Target, a LOB domain-containing protein from Fabaceae: MIYGRCAACKSQRRRCPSDCIFSPYFPANDPQRFAYVHKIYGGSNVGKMLQQLPEYVRDQAVNTLYLEAQCRIQDPVYGCVGIVSKLYQQIHDAEVELAKIQTQIACLQNQQFEVESNFNVLSTIEAESNLNFLQSQSNSMEQFQWPNHVPNLFN

Starting design, a 69-residue minibinder: MKKMTYEEFKDRFYEILDNAKTVEELLRGYGEIVERVIQSNDKETIEKINLFFPMFLMRAIILAEEEKQ

Backbone model:
Amino acid sequence: MIYGRCAACKSQRRRCPSDCIFSPYFPANDPQRFAYVHKIYGGSNVGKMLQQLPEYVRDQAVNTLYLEAQCRIQDPVYGCVGIVSKLYQQIHDAEVELAKIQTQIACLQNQQFEVESNFNVLSTIEAESNLNFLQSQSNSMEQFQWPNHVPNLFN
Amino acid sequence: MKKMTYEEFKDRFYEILDNAKTVEELLRGYGEIVERVIQSNDKETIEKINLFFPMFLMRAIILAEEEKQ
């Protein structure tokens, strides 16, 4: 009898018990969700993974496995690790640019210090121009502080 | 960045899982070793390390929940 079977039990042609580990996460109205995850991991392995996880993370875990399965189907070699590499490289590039800007700020601060030391020699106009340039560049720096939590790996 | 073999990735991956106390530590460690393998251009090894991705994500989820505390 096949009344109300979840997508996993329906796909595997099994009875769906009331305490089915798959039922909350593989609804019958979205059979593609189980089909992808089953193709990559196998139903037995998915069941074992879910049993080992606390219940409060299982829905997110299944969503993640589904996303990973989609990635591996579309790109069998790189899968999701290709996405990780791309994000890691983007973070690295941002950190290099930040260090470059910090070095430029330090260099301009030393230049401004030397100009101020030579003010007894009367060079005020040049110092003001350099300061205005630095202030216009620094106004956007609030955006590159790292979050206290996981970077978004999927942007 | 030095290239990395599959066995080196595996050993380092379990070390990262055991020692990372924050999501940021986990992501930086995992991202580094993934990048070293990808830079090797050894497509067989790149495909094999996909096996570790579910463990990485499950650990990240658990650490993220702990950090909300």

The site is mostly helical. Binder helix 2 lies against target Val84, Ser85 and Tyr88, while binder helix 3 runs from the target's Pro76–Gly79 loop past Thr64 to Tyr56. All structures and binding changes described here are computed by a model, not measured. Each variant alters the template, the best binder so far.

## Position 38

What does I38K do in binder helix 2?

Predicted affinity is lower, so isoleucine stays. Ile38 rests against target Tyr78 and Ser85, whereas the lysine variant cannot be placed reliably. A charge probably suits this partly aromatic surface poorly.

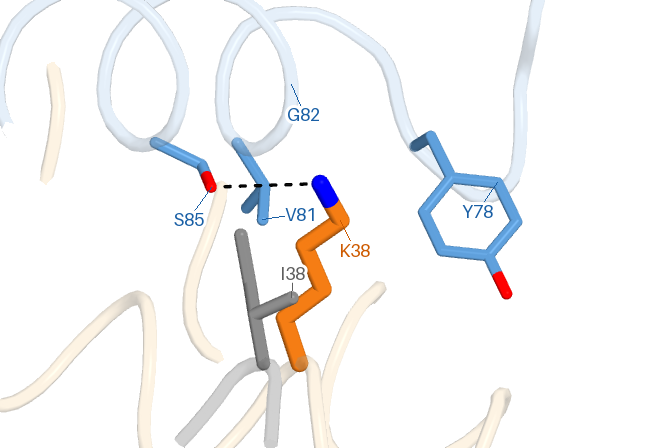
I38K, with the old side chain gray, the new one orange, and target Tyr78, Val81 and Ser85 blue. Dashes in these pictures mark polar contacts in a single prediction; the discussion ignores those that don't recur across predictions.

## Position 53

How does F53R fare in helix 3?

It underperforms in silico and is dropped. Phe53 contacts target Glu68, Cys80 and Val84, but with arginine no dependable binding arrangement emerges. Any attraction to Glu68 apparently fails to replace the ring's nonpolar packing.

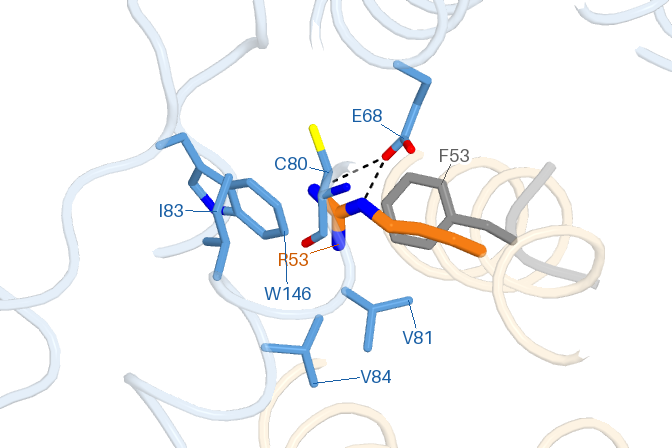
F53R beside target Glu68, Cys80 and Val84.

## Position 31

Does adding a methyl group to helix 2 through G31A matter?

Predicted affinity is about the same, and glycine remains. Gly31 only grazes target Val84 and Tyr88. Alanine settles against Tyr88, as does binder Met1, without evident benefit.

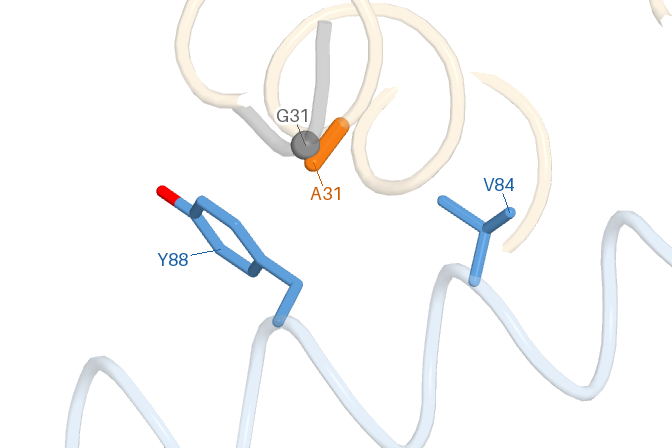
G31A near target Val84 and Tyr88.

## Position 57

What follows from L57M in helix 3?

The variant comes out ahead in the prediction and becomes the template. Both leucine and methionine lie against target Thr64, so the contacts do not explain the gain. The flexible, unbranched chain may simply fit more comfortably.

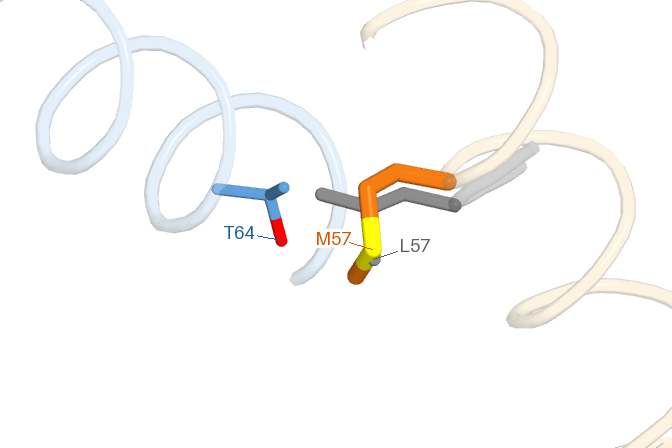
L57M beside target Thr64.

## Position 38 again

How does I38K fare with binder Met57 in place?

It brings a large predicted loss and is set aside. In this template Ile38 meets target Tyr78 and Val81, and lysine again leaves the binder's placement uncertain. The cost of burying a charge against hydrophobic neighbors is a likely cause.

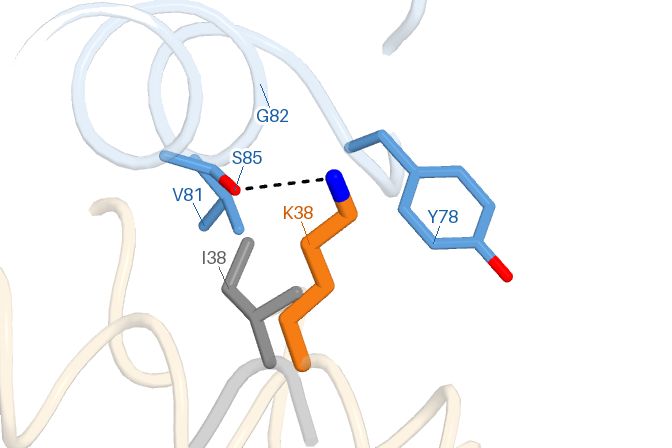
I38K among target Tyr78, Val81, Gly82 and Ser85.

## Position 61

What is the effect of I61Q, late in helix 3?

It is expected to reduce affinity, so Ile61 stays. Isoleucine contacts target Val57, Gln60 and Ala61, while glutamine merely brushes Gln60. The binder shifts, parting its Pro54 from target Tyr41 and its Met58 from target Leu65. A polar amide here may unsettle the helix's seating.

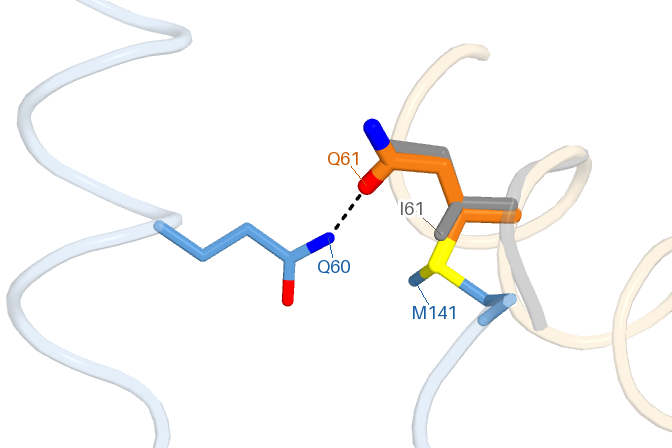
I61Q near target Gln60 and Met141, with the old binder laid onto the new pose.

## Position 32

Does E32Y, an aromatic substitution in helix 2, change anything?

The prediction is essentially level, and glutamate is retained. Both side chains only skim target Tyr88, suggesting that this position is too peripheral for a ring to help.

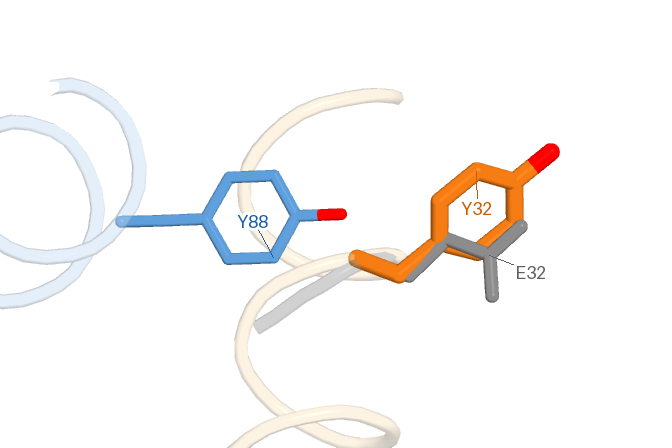
E32Y near target Tyr88.

## Position 46

What happens when I46W enlarges a hydrophobic residue in helix 3?

The variant comes out far behind in the prediction and is discarded. Ile46 sits against target Val77 and Tyr78, whereas tryptophan meets Tyr78, Val81 and Gly82. Binder Glu47 also loses its contacts with target Pro76 and Val77, including a backbone hydrogen bond to Val77. The bulky indole probably pries the helix away from this loop.

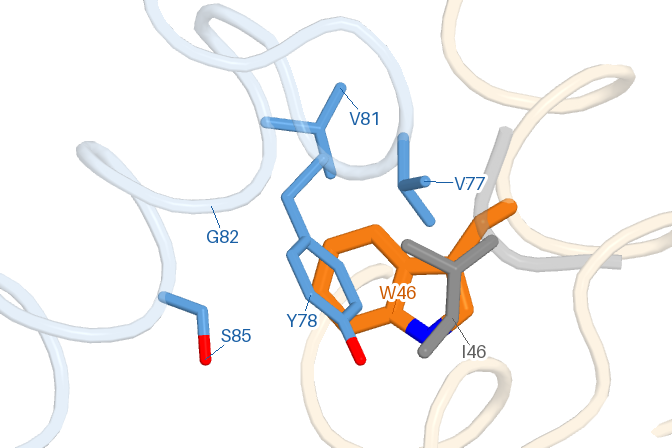
I46W with target Val77, Tyr78, Val81 and Gly82.

## Position 54

How does P54F, midway along helix 3, compare?

It outperforms the template in silico and is carried forward. Proline contacts target Tyr41, Leu65 and Glu68; phenylalanine reaches target Met49, Ala61, Thr64 and Leu65. The ring plausibly fills this largely nonpolar patch, and replacing proline restores a backbone NH that may steady the helix.

Nearby, binder Phe53 and Met58 gain contact with target Thr64, and binder Asn50 adds a hydrogen bond to the target's Val81 backbone. Binder Glu47, Met58 and Ile61 lose touch with target Pro76, Leu65 and Ala61, respectively.

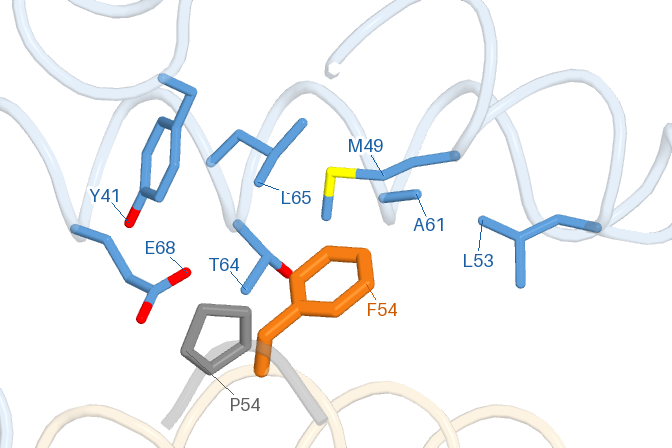
P54F among target Tyr41, Met49, Ala61, Thr64 and Leu65.

## Position 35

What does shortening a helix 2 side chain with E35T do?

Predicted affinity hardly moves, so the template stands. Threonine preserves glutamate's hydrogen bond to target Ser85 but gives up its contact with Tyr88. Binder Asn50 also loses its bond to the target's Val81 backbone, at no apparent net cost.

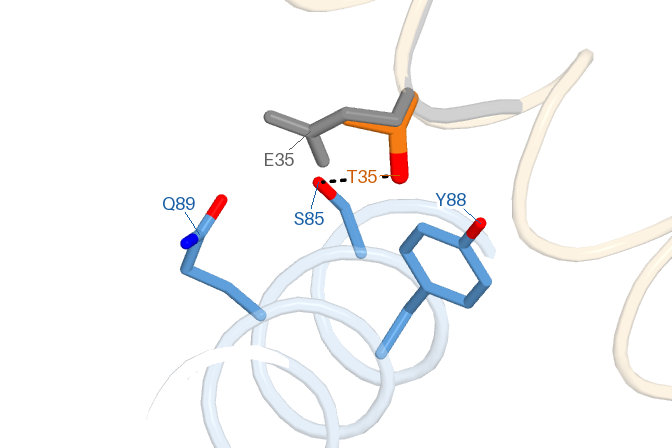
E35T beside target Ser85, Tyr88 and Gln89.

## Position 35 again

And what about the larger E35Y?

It ties with the template in silico, and Glu35 stays. Tyrosine keeps the contact with target Tyr88 and trades the Ser85 hydrogen bond for packing and hydrogen bonding with Gln89. The bond from binder Asn50 to target Val81 again disappears. Position 35 seems to accept varied hydrogen-bonding side chains.

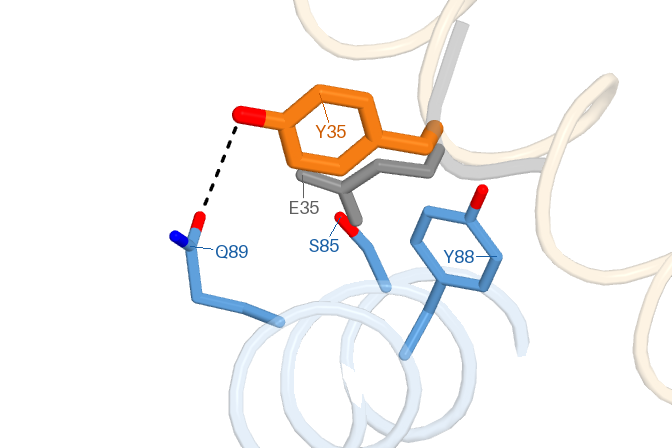
E35Y beside target Ser85, Tyr88 and Gln89.

## Position 61 again

What comes of trimming the side chain with I61A?

There is no clear predicted change, and isoleucine is kept. Ile61 lies against target Val57 and Gln60, while alanine scarcely reaches Val57, and binder Met58 loses target Thr64. Bulk seems dispensable here, so glutamine's earlier loss may reflect polarity, although the templates differ.

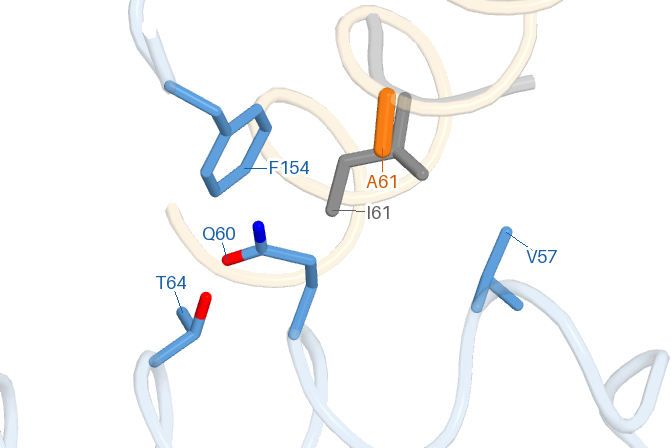
I61A near target Val57, Gln60 and Thr64.

## Position 50

How does helix 3 respond to N50Y?

Predicted affinity is far lower, so asparagine remains. Asn50 hydrogen-bonds to the target backbone at Val77, Tyr78, Cys80 and Val81. Tyrosine abandons that network to lean on target Arg72, while binder Ile46 and Met58 lose target Val77 and Thr64, respectively. A compact amide, able to both donate and accept hydrogen bonds, appears to match this backbone as a bulky phenol cannot.

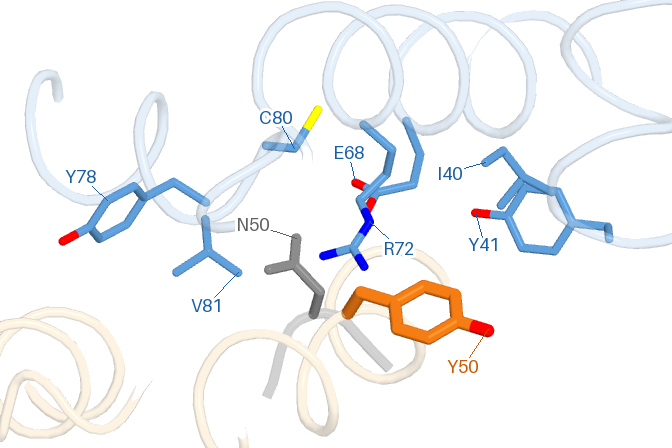
N50Y with target Arg72, Tyr78, Cys80 and Val81.

## Position 31 again

What does introducing a charge with G31E do?

It is expected to reduce affinity sharply and is not kept. Glycine sits just within reach of target Val84 and Tyr88, and glutamate yields no trustworthy complex. Since alanine is tolerated, the gap probably admits a methyl group but not a longer, charged chain.

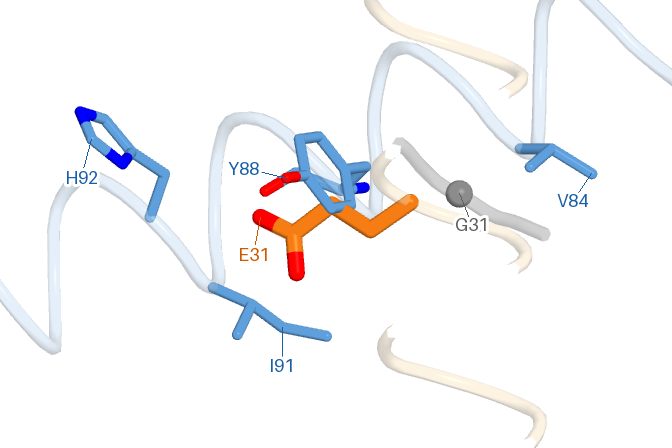
G31E near target Val84, Tyr88, Ile91 and His92, with the variant laid onto the earlier design's pose.

## Position 27

Where does L27F, early in helix 2, rank?

It gives a predicted gain and joins the template. Leucine has no consistent target contact in the preceding template, whereas phenylalanine reaches target Leu87, Tyr88 and Ile91. The larger ring likely extends the interface over this hydrophobic surface.

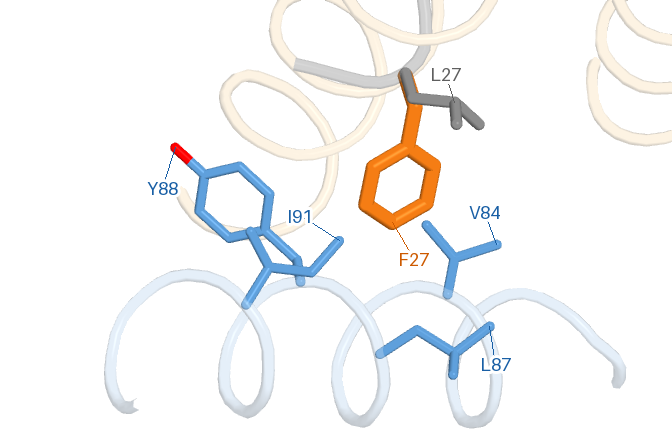
L27F beside target Leu87, Tyr88 and Ile91.

## Position 54 again

What results from the polar substitution F54N?

The variant underperforms in silico, so Phe54 stays. The ring's packing against target Met49, Ala61, Thr64 and Leu65 gives way to glancing contacts with Tyr41, Met49, Leu65 and Glu68. Binder Phe53 also loses target Thr64. Binder Glu47 and Ile61 pick up target Val77 and Val57, respectively, but this apparently cannot offset vacating the nonpolar patch.

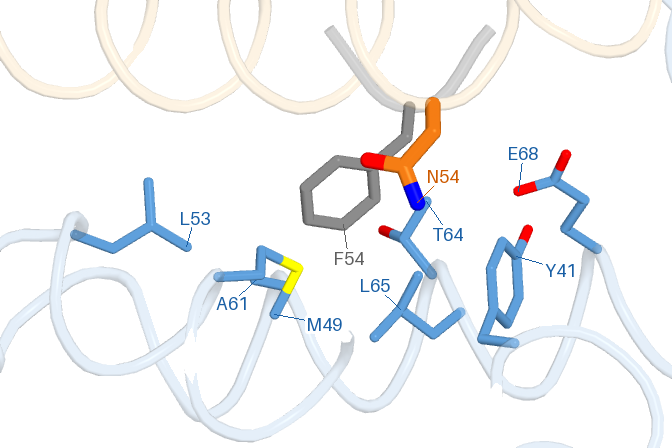
F54N among target Met49, Ala61, Thr64, Leu65 and Glu68.

## Position 62

Does I62T, toward the end of helix 3, make a difference?

Expected affinity is much the same, and isoleucine remains. Either residue makes only faint contact with target Tyr56 and Val57, consistent with a position on the rim.

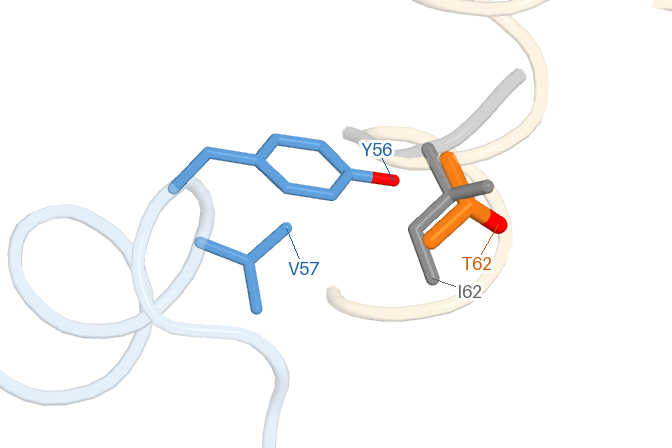
I62T near target Tyr56 and Val57.

## What this target wants

The best design combines L27F, P54F and L57M, and its predicted affinity is far higher than the starting design's.

Its sequence: MKKMTYEEFKDRFYEILDNAKTVEELFRGYGEIVERVIQSNDKETIEKINLFFFMFMMRAIILAEEEKQ

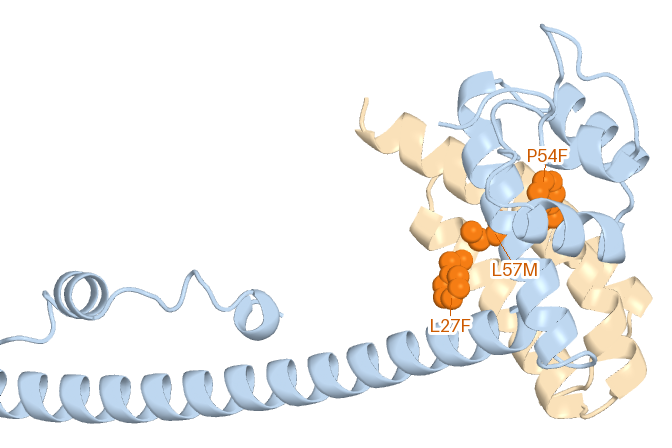
The final complex, with the target pale blue, the binder pale orange, and the side chains changed by L27F, P54F and L57M as orange spheres.

The predictions favor a broad hydrophobic face on the binder: Phe27 against target Leu87, Tyr88 and Ile91; Phe53 against target Cys80 and Val84; Phe54 in the patch around target Met49 and Leu65; and Met57 over target Thr64. Near the target's Tyr78 loop, they favor isoleucine at binder positions 38 and 46, with Asn50 supplying hydrogen bonds to the backbone. Binder position 31 does best small, while 32, 35 and 62 tolerate the substitutions tried.

They disfavor the charged residues tried at binder positions 31, 38 and 53, bulky rings at 46 and 50, and polar amides at 54 and 61.